Side-chain replacements in a minibinder for homoserine O-acetyltransferase

The binder covers a mostly helical surface of an archaeal homoserine O-acetyltransferase, where hydrophobic patches lie among acidic and basic side chains. It is an 86-residue minibinder that meets this surface with its second and third helices. All structures and outcomes here come from calculation, with nothing measured experimentally.

Target sequence: MGVEVLDVRDIMTPQVVTEDEETPISKISKDMEISGIGCVVITSKGKPAGIITDRDIAIKVIMGNRIPGEIKAKEVMDSPLITIEPDASVEKACELLAEKGIRRLPVIEEDMLVGIISVRNILSRNPTCVSKFYPATE

Starting binder sequence: GIVERYEELKKKAAAEGRKVNADDLPEFFKEQFAEFMSFLDDLDKEFEKSGKNSKKSKIYYKIYRLMLLDEFNDILLKMYYDALNN

A model of the two together, with the target as the first chain:
């Protein structure tokens, strides 16, 4: 038995970079570079509305041959936002990530963004799901 | 691998008296994405052959697969920053 009963709150990353939906993609990519992060949560009227990931930049902006300073976050972001509550189990988070084919879930409590849970959080805290068939090495 | 191919792109640009910049990246990224997706397809076939067919095993395989995509995208973004800082 290698499964621990953990809540999302126990393994999530609690510091989340946010930007308004009107923010240019050039600023989003700069946030990612400066902070060493792979995603930014996008707000609309101060509330979480979407997410932009490093994959979104690569596919929608770079491969789309778009100019980052001319595109707004709302044009690129993944919406509607798929979220999870901090008291949910990590297994529920796994199921949702796998079902939706996404790598990150914003964690929302009482309409407030309190963190992000990712496939990396899960794999690093649950080493038994990294069997010899599924190595943790790059 | 992708890192070596990026270094070859940089050598090719240098031979032409220039540096790699963001304008060189769209086609390069398309090629690397195609190759990575082929790798994932091969991995999917290997998983199917493994006989691990429980709901839990499939979920964990998908999580592992998503992690590999995360690592790939991280590499691409670092190349983008390298090209922007030239």
């Amino acid at each position: 038995m290698g499964v621990e009963v953990l809540d999302v709150r126990d393994i999530m990353t609690p510091q989340v970079v946010t930007e308004d939906e009107e923010t240019p993609i050039s600023k989003i990519s700069k946030d990612m570079e400066i902070s060493g992060i792979g995603c930014v949560v996008i707000t609309s009227k101060g509330k979480p509305a979407g997410i932009i990931t490093d994959r979104d930049i690569a596919i929608k902006v770079i491969m789309g041959n778009r100019i980052p300073g001319e595109i707004k976050a709302k044009e690129v972001m993944d919406s509607p936002l798929i979220t999870i509550e901090p008291d949910a189990s990590v297994e529920k988070a796994c199921e949702l990530l796998a079902e939706k084919g996404i790598r990150r879930l914003p964690v929302i409590e009482e309409d407030m963004l309190v963190g992000i849970i990712s496939v990396r959080n899960i794999l690093s805290r649950n080493p038994t799901c990294v069997s010899k068939f599924y190595p943790a090495t790059e | 691998g992708i890192v070596e191919r990026y270094e070859e792109l940089k050598k090719k640009a240098a031979a032409e008296g220039r540096k790699v910049n963001a304008d060189d990246l769209p086609e390069f990224f398309k090629e690397q994405f195609a190759e990575f997706m082929s790798f994932l397809d091969d991995l999917d076939k290997e998983f199917e052959k493994s006989g691990k067919n429980s709901k839990k095993s499939k979920i964990y395989y998908k999580i592992y697969r998503l992690m590999l995509l995360d690592e790939f995208n991280d590499i691409l973004l670092k190349m983008y920053y390298d090209a922007l800082n030239n």

Each variant is made from the best design so far, initially the starting binder, and compared with it. Replacements always refer to binder positions.

1. What follows from replacing I with M at position 63, together with L to I at position 66 and Y to R at position 81? Result: Predicted affinity falls. Binder I63 sits against target C94, L97, V119 and L123, binder L66 against the target's G101–R103 loop and V119, and binder Y81 against target S29, M32 and E33. The replacements may disturb this packing, but the variant cannot be placed reliably, and none can be blamed individually.

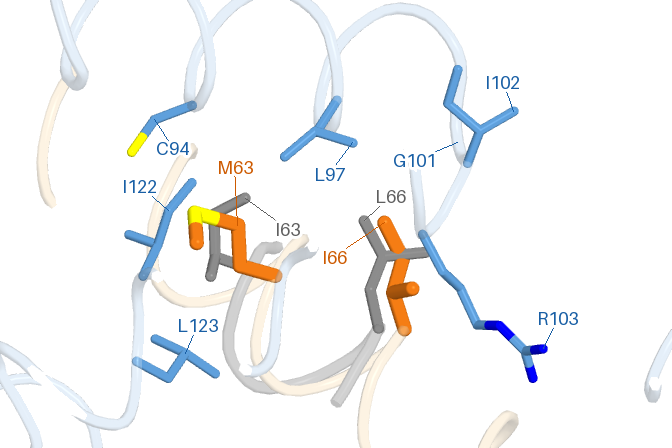
L to I at position 66 and I to M at position 63 near target L97, I102 and L123, with old side chains gray, new ones orange and target residues blue. Each close-up shows one of several predicted models, with close polar atoms joined by dashes; some don't hold up in repeat predictions, and the text doesn't count them.

2. How does the binder fare with K to Y at position 62, L to Y at position 77 and Y to F at position 80? Result: It comes out behind in the prediction. In the third helix, K62 rests on target A98, L77 on target M32, D54 and I57, and Y80 on target I62. The added rings could crowd these sites, though no dependable structure shows this.

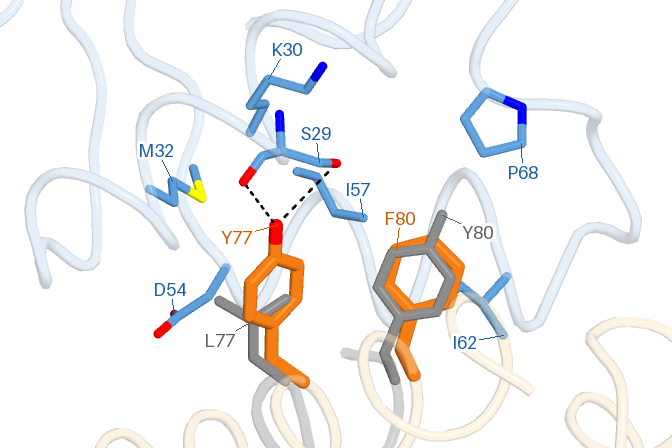
L to Y at position 77 and Y to F at position 80, with target M32, D54, I57 and I62.

3. What about Y to F at position 64, L to D at position 66 and Y to F at position 80? Result: The calculation disfavors this variant. Binder Y64 lies against target Y134 and P135. Both tyrosines lose only a hydroxyl, whereas aspartate puts a charge where leucine meets target I102 and V119. Burying that charge is a plausible cost, although the new geometry is uncertain.

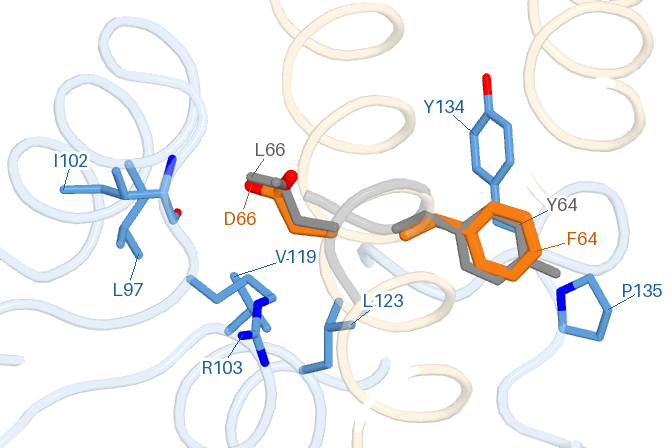
L to D at position 66 and Y to F at position 64, overlaid on the earlier design's pose, with target I102, V119 and Y134.

4. What does Y to I at position 61 do alone? Result: The variant is predicted to bind worse. Binder Y61 has no consistent target partner and the variant has no reliable placement, so contacts do not explain the loss. The tyrosine may support the binder's own fold.

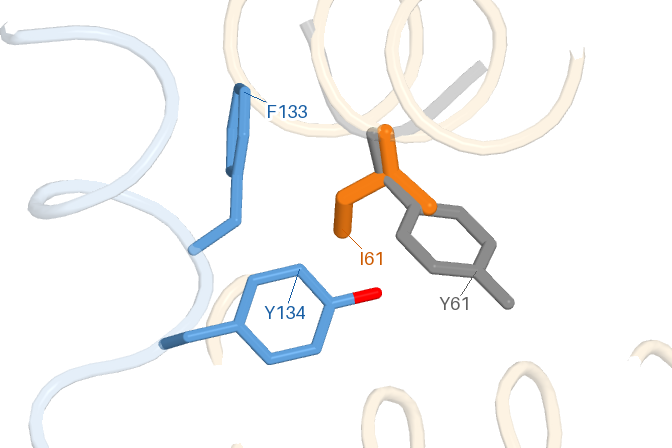
Y to I at position 61, with target F133 and Y134.

5. What is the effect of E to F at position 46, L to V at position 66 and L to M at position 69? Result: Predicted affinity drops. Binder E46 only grazes target F133, and binder L69 leans on target R55 and R103. The shorter valine may fill less of the space beside target V119, but the modelled complex is too uncertain to tell.

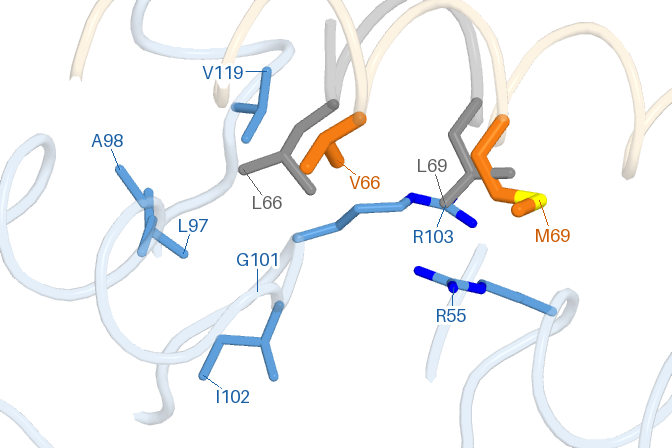
L to V at position 66 and L to M at position 69, with target R55, R103 and V119.

6. How does the calculation treat K to F at position 30, D to W at position 70 and N to Y at position 73? Result: The combination is disfavored. Binder K30 contacts target M63, binder N73 contacts target D54 and R55, and binder D70 forms salt bridges with target R103, R104 and R120. The new contacts are unresolved, but tryptophan cannot form salt bridges, which probably contributes.

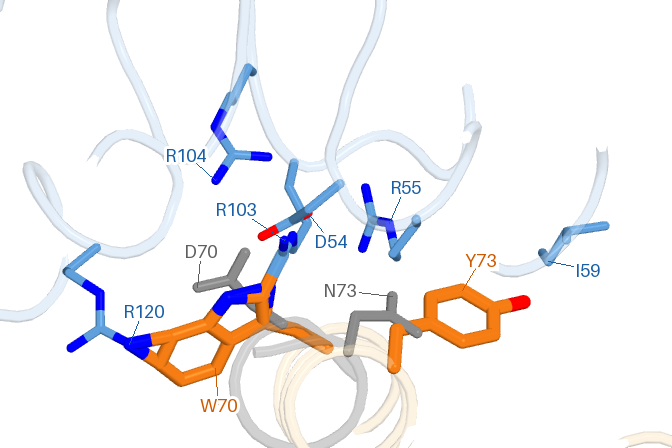
D to W at position 70 and N to Y at position 73, with target D54, R103, R104 and R120.

7. Does I to H at position 59 change the prediction? Result: The variant comes out behind. Binder I59, early in the third helix, touches target C94. A flat, polar histidine presumably suits this nonpolar contact less well, though its placement is unclear.

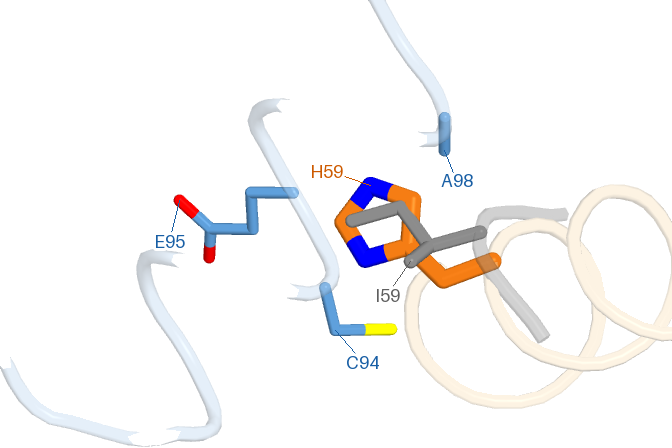
I to H at position 59, with target C94, E95 and A98.

8. What happens with F to M at position 29, I to P at position 63 and N to Y at position 73? Result: Binding is predicted to be worse. Binder F29, in the second helix, covers target I62 and M63. Proline could both distort the third helix and forfeit isoleucine's packing, but no trustworthy pose emerges and the effects cannot be separated.

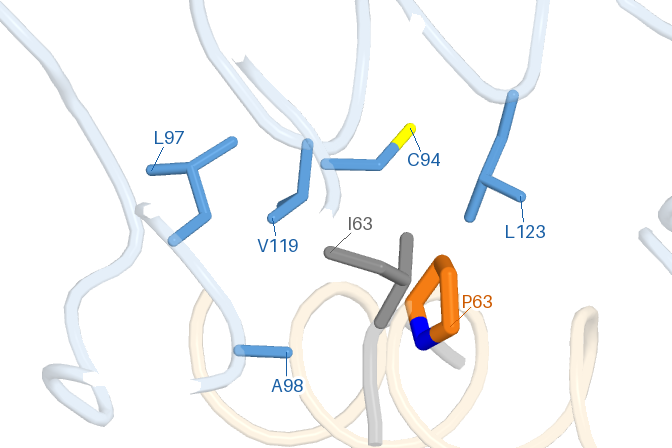
I to P at position 63, overlaid on the earlier design's pose, with target C94, L97, V119 and L123.

9. Where do L to F at position 66, E to D at position 71 and L to V at position 77 leave the design? Result: It falls behind in the prediction. Binder E71 only brushes target R120, whereas both leucines are well packed. Enlarging one and shrinking the other may spoil their fit, though the variant's arrangement remains uncertain.

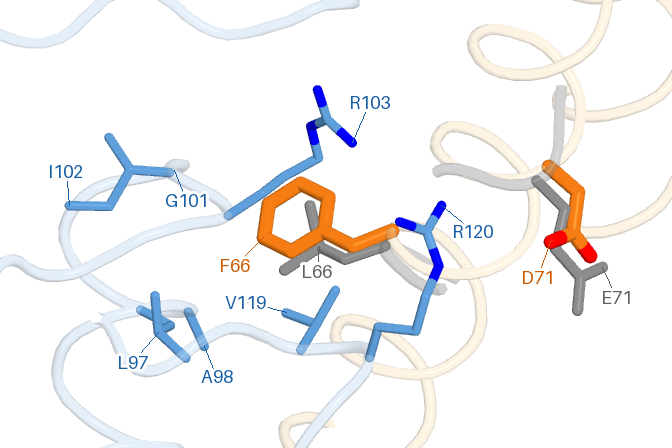
L to F at position 66 and E to D at position 71, with target I102, V119 and R120.

10. How is I to H at position 63 received? Result: Predicted affinity falls. The variant has no convincing bound structure, but this lone replacement ties the loss to position 63. The hydrophobic patch of target C94, L97, V119 and L123 probably offers histidine's nitrogens little compensation for leaving water.

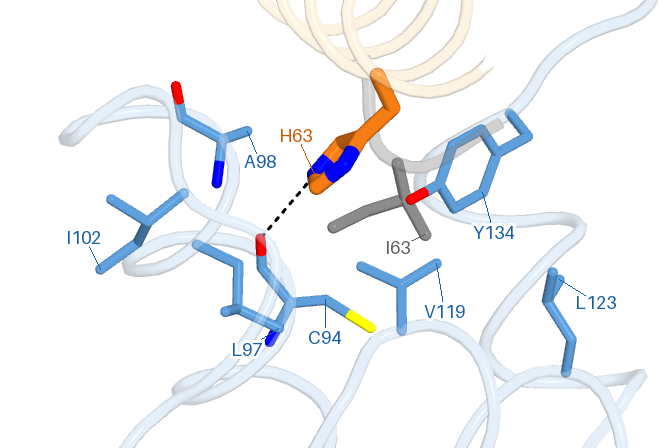
I to H at position 63, with target C94, L97, V119 and L123.

11. What comes of F to W at position 29, Y to V at position 61 and E to N at position 71? Result: The calculation disfavors them. Tryptophan may be too bulky against target I62 and M63, although the new contacts cannot be established. As in variant 4, a β-branched residue replaces binder Y61, which could also weaken the helix.

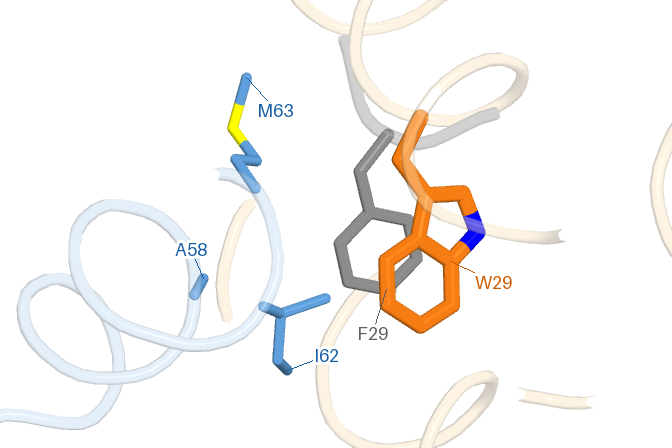
F to W at position 29, with target A58, I62 and M63.

12. What is the effect of D to S at position 74? Result: Predicted affinity rises sharply, and this becomes the best design so far. Binder D74, in the third helix, holds its negative charge close to that of target D54. Small, neutral serine makes only light contact there, so the gain most likely comes from relieving repulsion.

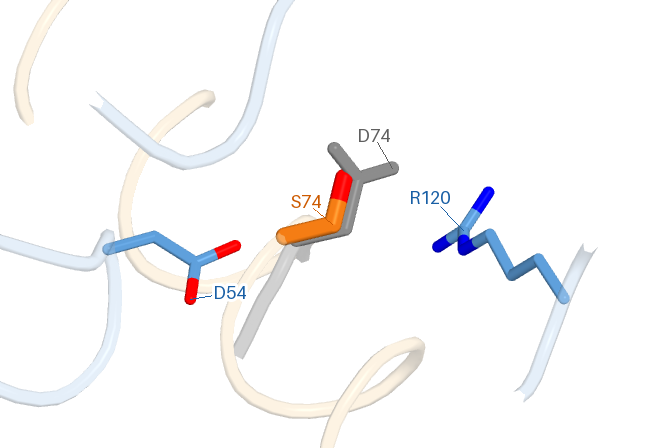
D to S at position 74, with target D54 and R120.

13. With S74 carried forward, what do F to Y at position 33, L to K at position 66 and N to Y at position 73 do? Result: The variant is predicted to bind far worse. Binder F33 lies on target A58, I59 and M63. Lysine would bring positive charge near target R103 and hydrophobic V119, while tyrosine at 73 could crowd target D54 and R55. Without a reliable pose, both explanations are tentative.

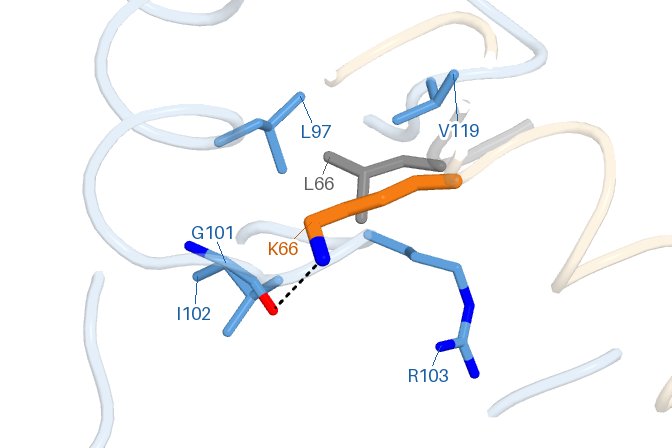
L to K at position 66, with target I102, R103 and V119.

14. How does K to Y at position 52, in a binder loop, compare? Result: Predicted affinity is about unchanged, and K52 stays. Tyrosine settles against target F133, which lysine only grazes, and binder E71 gains a salt bridge to target R120. These added contacts bring no evident advantage.

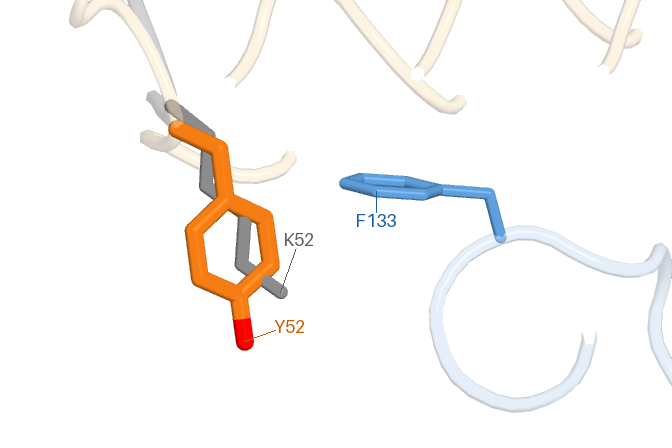
K to Y at position 52, with target F133.

15. What happens with L to A at position 69? Result: The calculation favors it, and A69 joins S74 in the best design so far. By this stage, binder L69 only skims target R55 and R103, and alanine keeps a slight contact with the latter. The contacts do not explain the gain; perhaps alanine gives the arginines room while maintaining the helix.

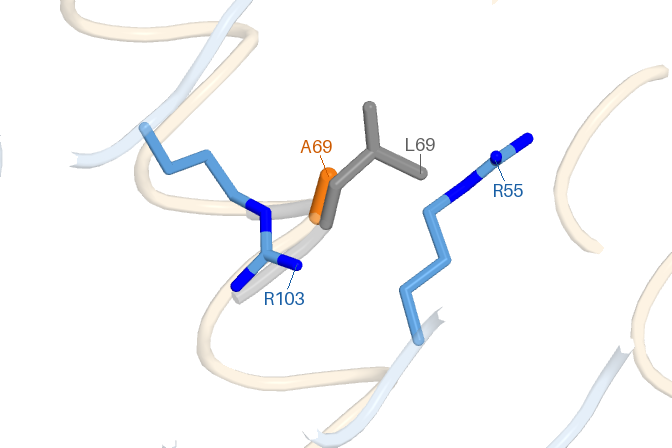
L to A at position 69, with target R55 and R103.

16. What does A to L at position 22, in the second helix, do? Result: The prediction is roughly level, so the replacement is not kept. Neither side chain contacts the target consistently. Elsewhere, binder L77 picks up target M32, and binder Y80 touches and hydrogen-bonds to target S29, without clear benefit.

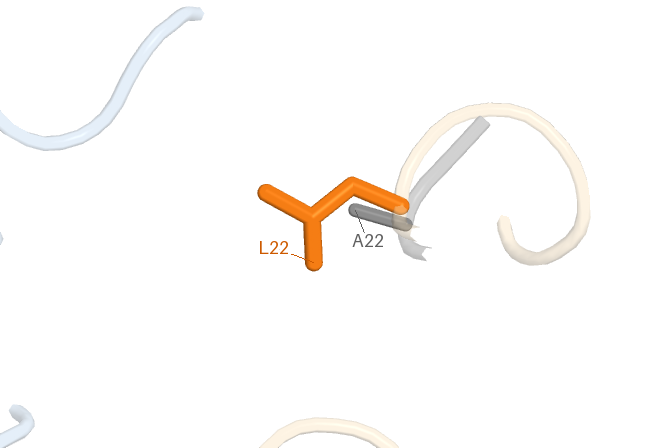
A to L at position 22, with no target residue near enough to draw.

17. How does the design respond to L to W at position 66, D to E at position 70 and Y to S at position 81? Result: Predicted affinity falls steeply. Tryptophan may overfill the site by target I102, glutamate may misalign the salt bridges despite keeping the charge, and serine lacks the ring that rests on target M32 and E33. The variant's placement is too doubtful to distinguish these possibilities.

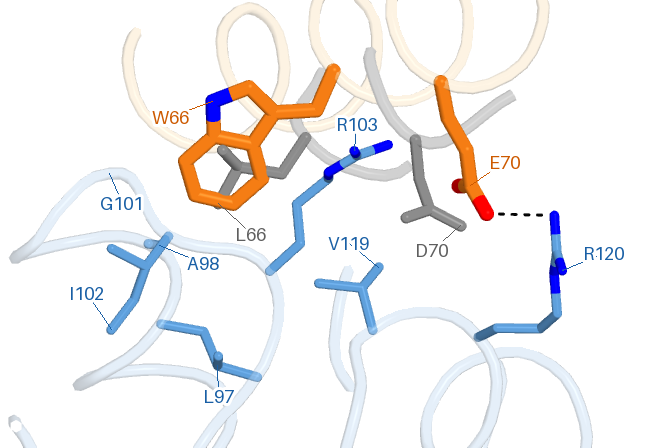
L to W at position 66 and D to E at position 70, with target I102, R103, V119 and R120.

18. What about L to F at position 77? Result: The calculation has no clear preference, and L77 remains. Leucine contacts target D54, I57 and A58, whereas phenylalanine contacts target S29, M32, E33 and D54. Binder Y80 gains target S29 and I57, but binder Y81 loses target M32, and binder N85 loses its hydrogen bond to target E33. The gains and losses appear to cancel.

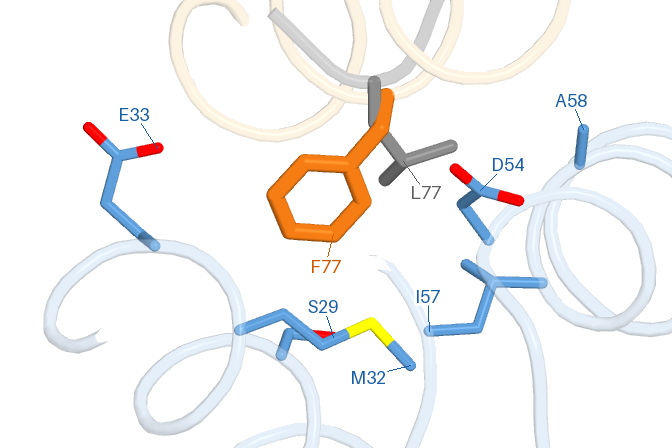
L to F at position 77, with target S29, M32, D54 and I57.

19. What follows from A to L at position 22, P to S at position 26 and F to E at position 33? Result: The variant comes out ahead in the prediction, and all three replacements are kept. Where proline rests on target I62 and N65, serine hydrogen-bonds to target N65 and the backbone of target I62 and M63. Binder E33 gives up phenylalanine's contact with target A58, retains target I59 and M63, and adds a salt bridge to target R55. Binder L22 lightly touches target I62, R66 and P68. Since that leucine alone changes little in variant 16, the new polar contacts are the likelier cause, though neither S26 nor E33 is tested alone.

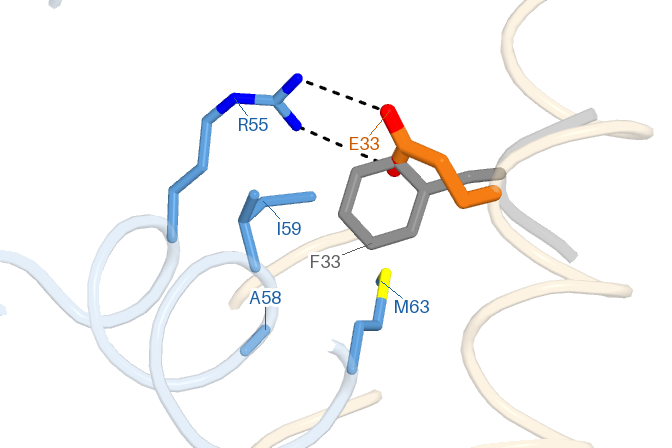
F to E at position 33, with target R55, A58, I59 and M63.

The best design overall is variant 19, which carries L22, S26, E33, A69 and S74. Its interface is modelled with confidence, and it is predicted to bind far better than the start.

Final binder sequence: GIVERYEELKKKAAAEGRKVNLDDLSEFFKEQEAEFMSFLDDLDKEFEKSGKNSKKSKIYYKIYRLMLADEFNSILLKMYYDALNN

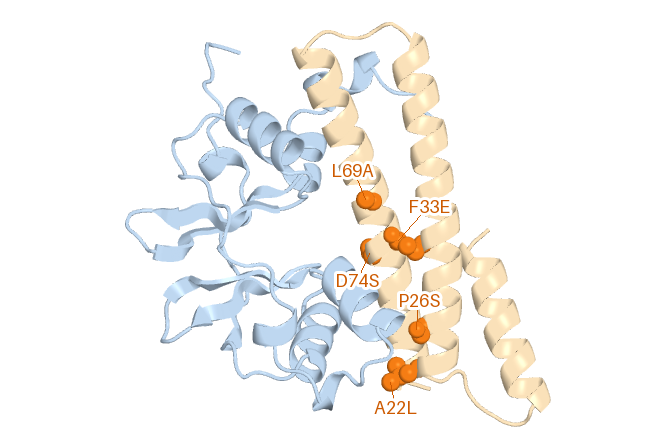
The whole final complex, with the target pale blue, the binder pale orange and side chains that differ from the start as orange spheres.

The predictions favor a third helix with aliphatic side chains at binder I59, I63, L66 and M67, covering the patch around target C94, L97, I102, V119 and L123. Histidine is disfavored at 59 and 63. Every variant that replaces L66 also falls behind, though always with other replacements present. Farther along, binder L77, Y80 and Y81 supply hydrophobic and aromatic packing around target M32, I57 and I62, with phenylalanine tolerated at 77. Binder Y61 appears worth keeping despite lacking a steady contact.

In the charged region, the predictions favor neutral serine over aspartate at binder position 74, beside target D54, and alanine over leucine at 69. Binder D70 also lies near that target aspartate, but its salt bridges to target R103, R104 and R120 probably compensate. On the second helix, the favored combination keeps F29 on target I62 and M63, with a small hydrogen-bonding side chain at 26 and an acidic one at 33, facing target R55. The calculations argue against polar groups in the hydrophobic patch, uncompensated negative charge beside target D54 and, less certainly, a bulky ring at binder position 73.